The starting design was a 124-residue nanobody that sat with its CDR3 loop along a strand of the target, the FAD-binding FR-type domain of NADH-cytochrome b5 reductase 1 from Dictyostelium discoideum. All structures and binding outcomes here are in silico predictions, reflecting a model's view of the interface rather than any measurement.

Target sequence: QEYRKFQLKEKFIVNHNTRIFRFALPNEDDILGLPIGQHISLRAVVGGKEVYRPYTPISSDEERGYFDLLIKVYEKGAMSGYVDNMFIGDSIEVKGPKGKFNYQ

Starting nanobody: EVQLVESGGGLVKPGGSLRLSCAASGFAVGDNTMAWFRQAPGKEREFVSAIKASGTTDYADSVKGRFTISRDNAKNSLYLQMNSLRAEDTAVYYCAAKIAEPNRGGLLRVKDYWGQGTLVTVSS

The predicted pose of the binder on its target:
Amino acid sequence: QEYRKFQLKEKFIVNHNTRIFRFALPNEDDILGLPIGQHISLRAVVGGKEVYRPYTPISSDEERGYFDLLIKVYEKGAMSGYVDNMFIGDSIEVKGPKGKFNYQ
Amino acid sequence: EVQLVESGGGLVKPGGSLRLSCAASGFAVGDNTMAWFRQAPGKEREFVSAIKASGTTDYADSVKGRFTISRDNAKNSLYLQMNSLRAEDTAVYYCAAKIAEPNRGGLLRVKDYWGQGTLVTVSS
Repeated sequence: QEYRKFQLKEKFIVNHNTRIFRFALPNEDDILGLPIGQHISLRAVVGGKEVYRPYTPISSDEERGYFDLLIKVYEKGAMSGYVDNMFIGDSIEVKGPKGKFNYQ
Repeated sequence: EVQLVESGGGLVKPGGSLRLSCAASGFAVGDNTMAWFRQAPGKEREFVSAIKASGTTDYADSVKGRFTISRDNAKNSLYLQMNSLRAEDTAVYYCAAKIAEPNRGGLLRVKDYWGQGTLVTVSS
């Protein structure tokens, strides 16, 4: 099982506390390959501690070159706050289901 | 038109202090997340500090206790007070802003804007 870095490509504001974060895949024609109903896991260091959180992308494998996460940002949420603080081009570590990503 | 212009860089001895400024135009500093990044020769750009619209601040572990981010909304400017400088702080320092802009789907898209940078050299 291995975490890989993905760059934040775009960020969209849905409402006062909810964002869509679009992360780039290595190639424009790649798909994430995530089975319906499964999740990916994010890892970051927040306040000197490693934080792990599962998210289910809202994008489908028909969307190539990226995957999207819909994240509600909580006042004291370590991961949601970390992701909301990212600038475009910053990377975050992500692990796919079964510990692998299947790029096509 | 959004512009960010850094100033205040220069040569300083280890243990010294320096204050960087970033003059912003085309948007309000107080309404947006502002940040400082730096890039040393041959290295990737790294986060230094940020201040959100709320006034909440964040710092990289390597600069906590030595650097202070602040802003002056009336002057529409961002600052970085750098104390106890070390050789490893040598880098080009960039001012950055996160600005939400209209997008064709009816949502706002966040776009990052960057200044041209100001060089800080910490050397004996």

Numbering runs sequentially along each chain, with no antibody scheme. In CDR3, Leu108 and Val110 made backbone-to-backbone hydrogen bonds with target Ile13 and Lys11, respectively. Between them, Arg109 formed a salt bridge with target Glu10 and leaned on Phe12. On a neighbouring target loop, Phe87 was surrounded by the binder's Ala35, Phe37, Ala96, Lys98, Asp112 and Trp114. Binder Lys98 and Asp112 also hydrogen-bonded to that loop's backbone, at Met86 and Ile88.

Round 1 made the mutation N103Y in CDR3, where Asn103 only grazed target Phe12. The variant ranked far better than the start and became the best design so far. Tyr103 packed against Phe12, and binder Leu107 gained a contact with target Val14. The aromatic ring probably covered the nonpolar face of Phe12 in a way that a small, polar amide could not.

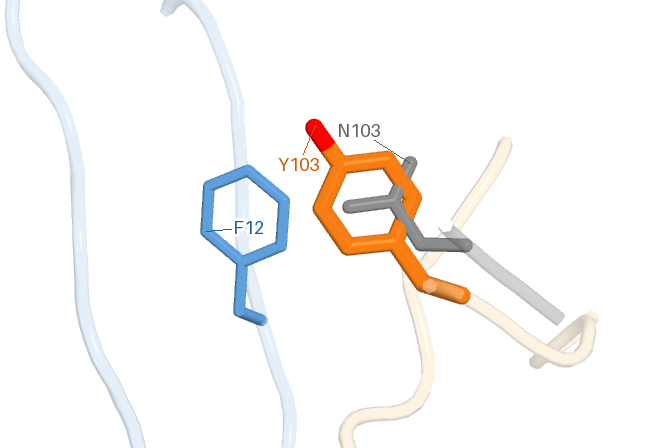
N103Y beside target Phe12, with the old side chain in gray, the new one in orange and the target in blue. Throughout, dashed lines are the polar contacts of just the one model drawn; the text goes by what most predictions agree on, which may be fewer bonds.

Round 2 tested A100N, at a CDR3 alanine that lightly touched target Ile13. Predicted binding was essentially unchanged, and alanine was kept. Asn100 made the same marginal contact, which suggested that its amide had found nothing useful to engage.

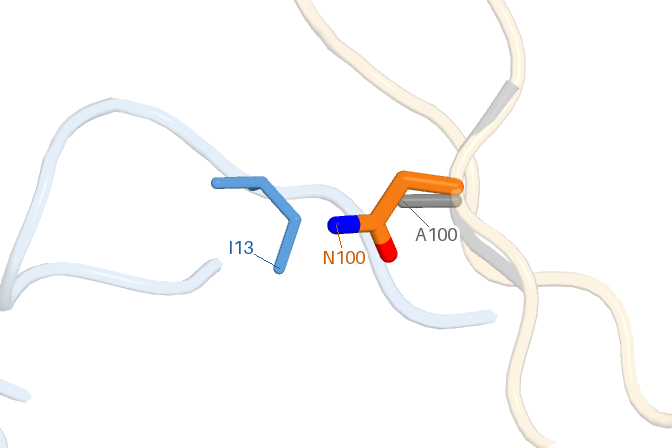
A100N near target Ile13.

Round 3 paired L107F with R109Y in CDR3. Leu107 had rested on target Phe12 and Val14, while Arg109 bridged to Glu10 and lay against Phe12. Together, the mutations were predicted to impair binding severely, and both were dropped. Phe107 kept only the Val14 contact, and Tyr109 touched Glu10 and Phe12 without a salt bridge. Losing the charge pair was a plausible cause, though a poorer fit at 107 could also have contributed.

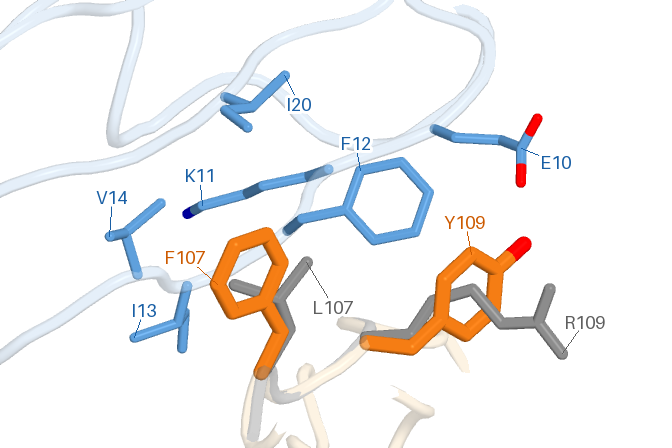
L107F and R109Y along the target stretch from Glu10 to Val14.

In round 4, A97W replaced a CDR3 alanine that had no lasting contact with the target. The ranking hardly moved, so Ala97 stayed. Trp97 did not engage the target either. Although both adjacent binder residues touched target Phe87, this side chain presumably pointed elsewhere, as alternate residues in a strand do.

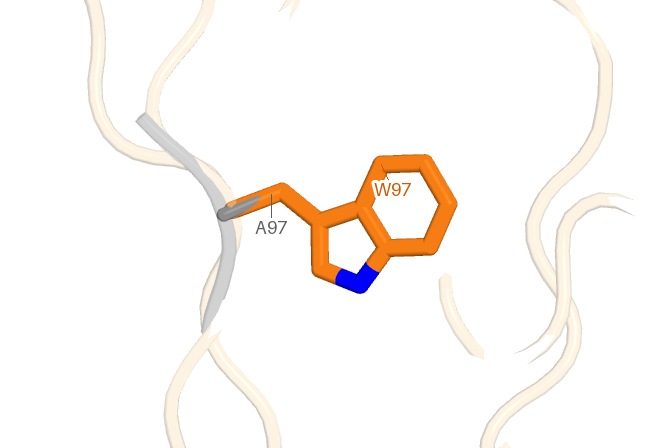
A97W, with no target residue close enough to be drawn.

Round 5 combined D58L, L107I and D112L. Asp58, in CDR2, had brushed target Asn85, and Leu107 lay on Phe12 and Val14. Asp112 sat against Phe87 and Ile88 and hydrogen-bonded to the Ile88 backbone. This variant ranked about level with the best design so far and was not retained. Leu58 had no steady partner, Ile107 kept only Phe12, and Leu112 kept only Phe87. Binder Thr33 and Phe47 came into contact with target Phe87 as Trp114 left it. The repacking may have offset the lost hydrogen bond, but the individual effects could not be separated.

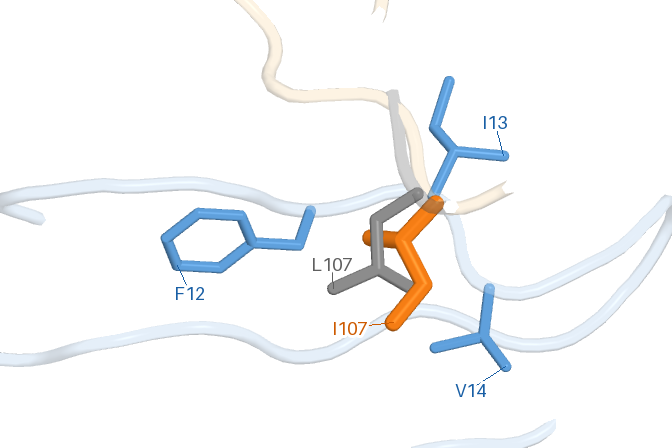
L107I beside target Phe12, Ile13 and Val14.

Round 6 introduced K98L. In CDR3, Lys98 had packed against target Phe87 and hydrogen-bonded to the Met86 backbone, while lying near the like charge of target Lys11. The mutant ranked worse and was set aside. Leu98 still touched Phe87, but its side chain could not donate a hydrogen bond. That bond was apparently worth more than any relief from charge repulsion.

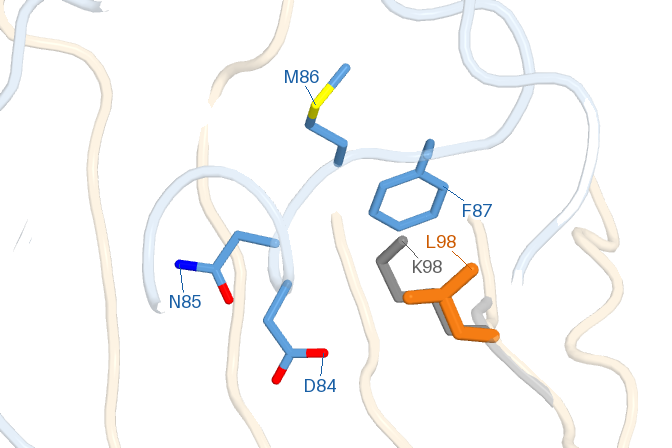
K98L with target Asp84, Asn85, Met86 and Phe87.

Round 7 tried A96G, removing a CDR3 methyl group that rested on target Phe87. There was no appreciable change in predicted binding, and Ala96 remained. Gly96 had no steady target contact, so the methyl seemed to be a minor part of the enclosure around Phe87.

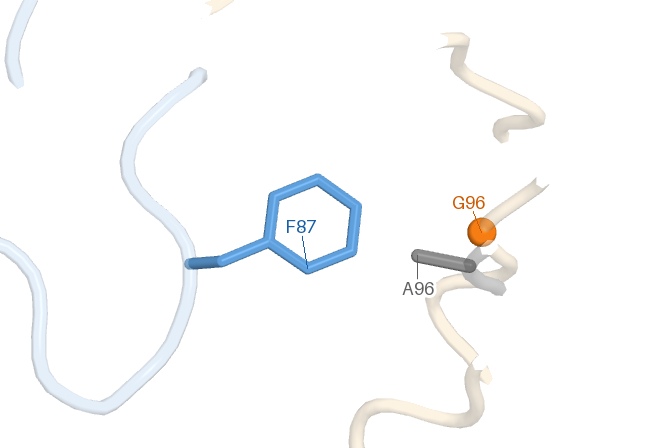
A96G next to target Phe87.

Round 8 enlarged three CDR3 side chains with A96V, L107W and V110L. Ala96 had touched target Phe87, Leu107 had touched Phe12 and Val14, and Val110 had paired with the Lys11 backbone while fitting against Lys11 and Ile13. The combination ranked far worse and was discarded. It could not be placed reliably on the target, leaving no new contacts to interpret. Crowding was a reasonable guess, but no single mutation could be blamed.

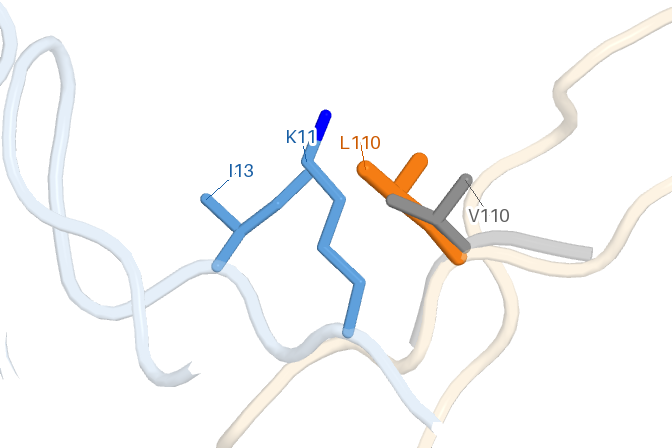
V110L with target Lys11 and Ile13.

Round 9 brought together L107I, L108Y and D112E. Leu107 had contacted target Phe12 and Val14, Leu108 had met Ile13 through both backbone and side chain, and Asp112 had engaged Phe87 and Ile88. This set was predicted to improve binding, and all three mutations were carried forward alongside N103Y. Ile107 touched only Phe12, and Tyr108 kept the backbone bond to Ile13 without the packing. Glu112 reproduced the aspartate's contacts, including the bond to the Ile88 backbone. Its longer side chain may have reached that backbone more comfortably, but the contacts did not explain the gain or show which mutation supplied it.

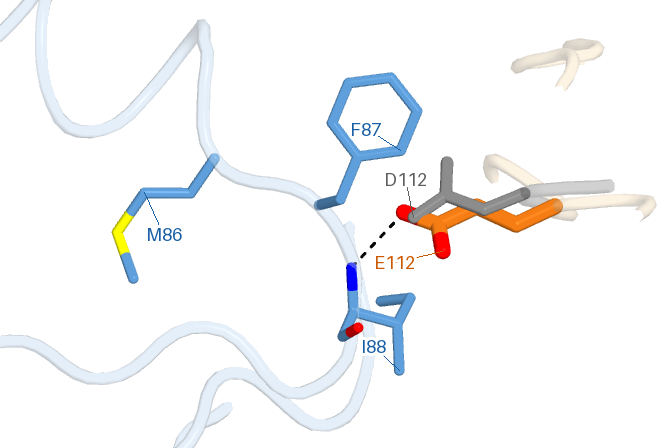
D112E beside target Met86, Phe87 and Ile88.

In round 10, A96D and Y103E placed acids where Ala96 now just skimmed target Phe87 and where Tyr103 covered Phe12. Predicted binding fell sharply relative to the best design so far, and neither mutation was kept. No dependable binding pose emerged. Carboxylates are costly to bury against nonpolar rings, so either change might have been responsible, and Y103E also removed the ring that had helped in round 1.

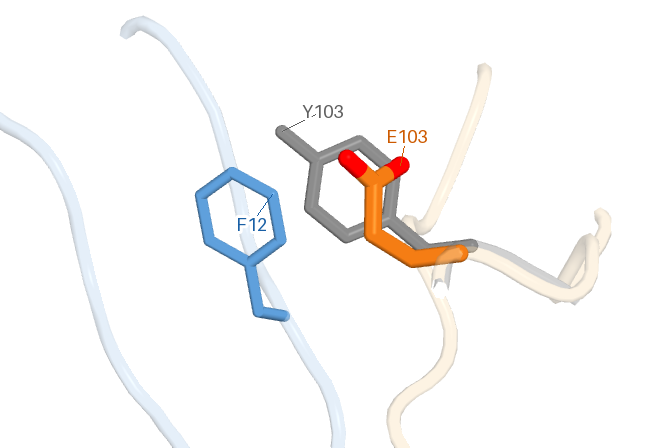
Y103E near target Phe12.

Round 11 tested E112W alone, replacing the glutamate that lay against target Phe87 and Ile88 and bonded to the Ile88 backbone. It ranked far worse, so Glu112 stayed. The placement of the mutant was uncertain. Tryptophan could not accept the hydrogen bond, but neither could the leucine tolerated among the round 5 mutations, so its bulk was probably part of the problem.

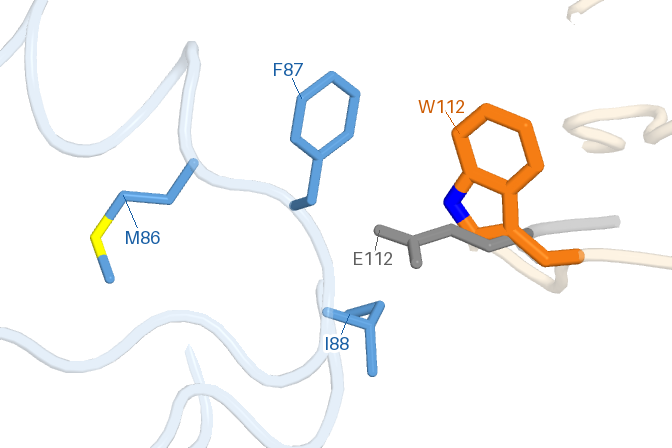
E112W with target Met86, Phe87 and Ile88.

Round 12 made G106V, Y108W and E112R in CDR3. Gly106 had been in faint contact with target Ile13 and Val14, Tyr108 paired with the Ile13 backbone, and Glu112 held on to Phe87 and Ile88. The prediction was a large loss of binding, and the set was rejected. With no trustworthy pose, the cause remained open. Valine might have restricted a turn that glycine allowed, tryptophan might have crowded the strand, or arginine might have been too long and oppositely charged for the glutamate's site.

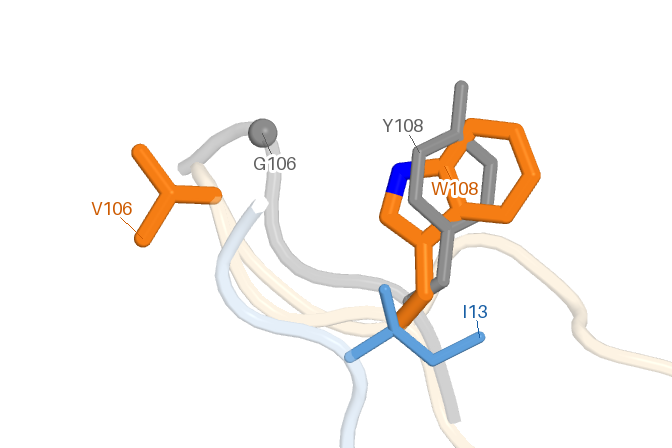
G106V and Y108W near target Ile13, with the variant laid onto the earlier design's pose.

Round 13 coupled T33V, at a CDR1 threonine on the fringe of target Phe87, with Y108I, at the tyrosine paired to the Ile13 backbone. The pair ranked far worse and went no further. Val33 still only grazed Phe87, while Ile108 kept the backbone bond and even added packing on Ile13. These contacts did not account for the drop, and they showed that an extra contact need not mean a better rank.

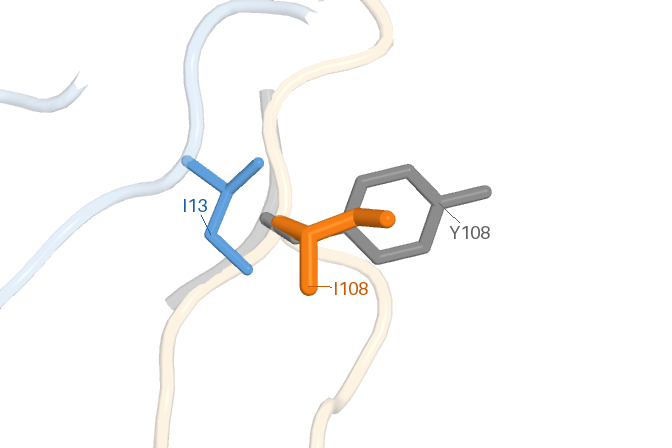
Y108I beside target Ile13.

Round 14 combined Y108I with R109Y and E112Q. The outgoing residues had supplied the backbone pairing with target Ile13, the salt bridge to Glu10 with packing on Phe12, and the hold on Phe87 and Ile88, respectively. Binding was predicted to be greatly impaired, and the best design so far stood. The variant had no well-defined position on the target. Y108I and R109Y had each appeared in another poorly ranked variant, which made them suspects, but none of the three mutations was tested alone.

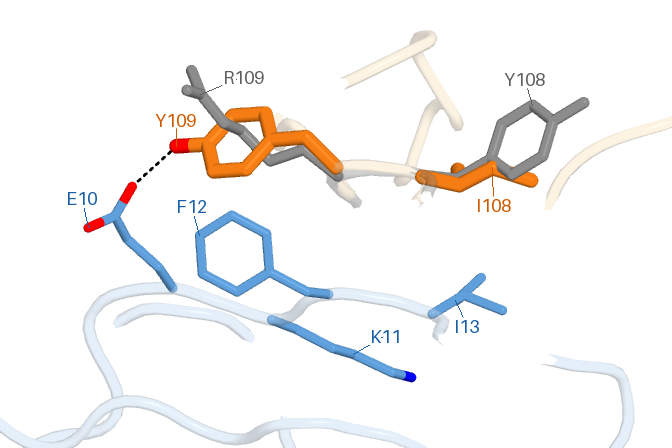
R109Y and Y108I along target Glu10, Lys11, Phe12 and Ile13.

Round 15 introduced A28T in CDR1 and D58N in CDR2. Neither Ala28 nor Asp58 was in steady contact with the target at this stage. The variant ranked better, and both mutations were adopted. Thr28 and Asn58 also lacked steady target partners, so direct contacts offered no explanation. An indirect effect on loop shape or overall charge was possible.

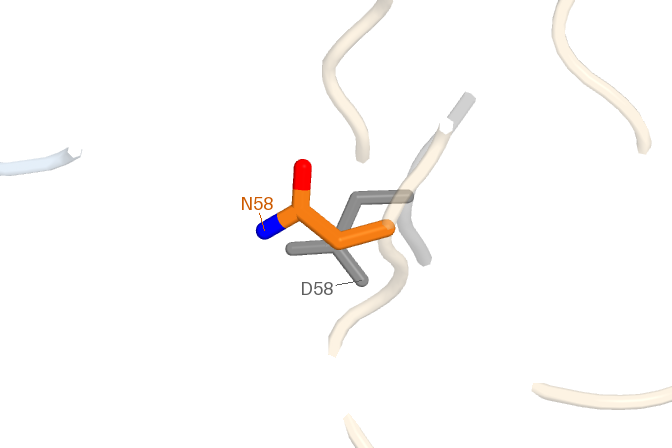
D58N, with no target residue near enough to be shown.

Round 16 made V110M, at the CDR3 valine that paired with the backbone of target Lys11 and nestled against Lys11 and Ile13. This single change was predicted to impair binding strongly, and valine was retained. Met110 preserved those contacts, but binder Lys98 lost a hydrogen bond to the backbone of target Asp84. The longer side chain may have shifted CDR3 against the target, an idea consistent with the poor rank of the V110L combination in round 8.

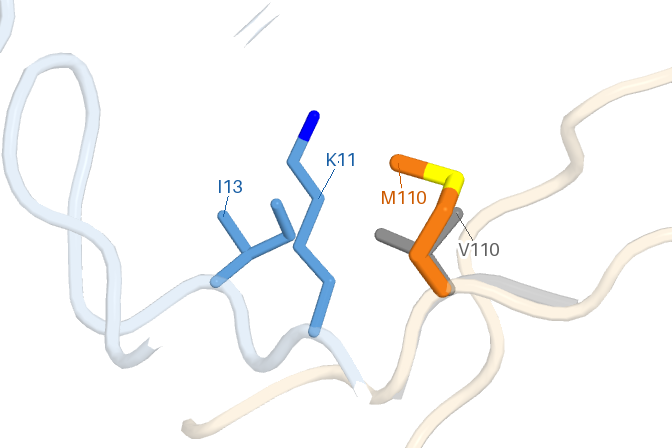
V110M with target Lys11 and Ile13.

The best design overall came from round 15 and carried A28T, D58N, N103Y, L107I, L108Y and D112E. It ranked far better than the start, and its interface was predicted with moderate confidence.

Final nanobody: EVQLVESGGGLVKPGGSLRLSCAASGFTVGDNTMAWFRQAPGKEREFVSAIKASGTTNYADSVKGRFTISRDNAKNSLYLQMNSLRAEDTAVYYCAAKIAEPYRGGIYRVKEYWGQGTLVTVSS

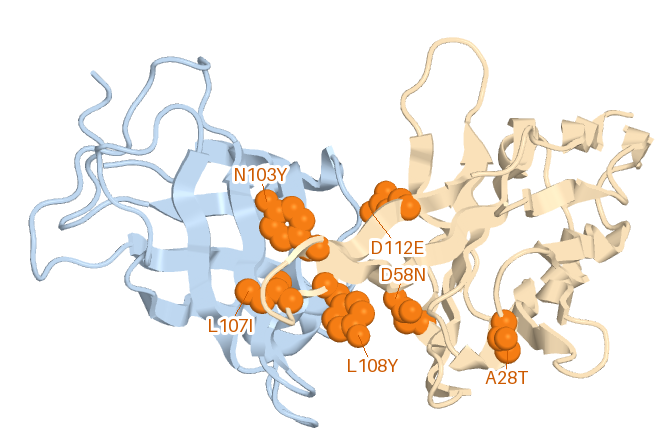
The whole final complex, with the target in pale blue, the binder in pale orange and the side chains that differ from the start as orange spheres.

Against this target, the predictions favored a binder that paired with the strand from Glu10 to Ile13 while enclosing Phe87. Along the strand, the clearest preferences were for an aromatic tyrosine at binder position 103 to cover target Phe12, and a compact valine at 110 against Lys11 and Ile13. Arginine at 109, opposite target Glu10, and the binder's Ile107 and Tyr108 were also favored, though only on evidence from combined mutations.

Around target Phe87, the favored design used binder Ala35 and Phe37 for nonpolar packing, with Lys98 and Glu112 both packing on the ring and hydrogen-bonding to the nearby target backbone. Binder Arg45 added a bond to the backbone of target Ile88, and Lys52 bonded to target Asn85. The single changes tried at binder positions 96, 97 and 100 made little difference. The predictions argued against leucine at 98, methionine at 110 and tryptophan at 112, and, less specifically, against combinations that removed the salt bridge to Glu10 or placed acids at 96 and 103 beside the target's aromatic rings.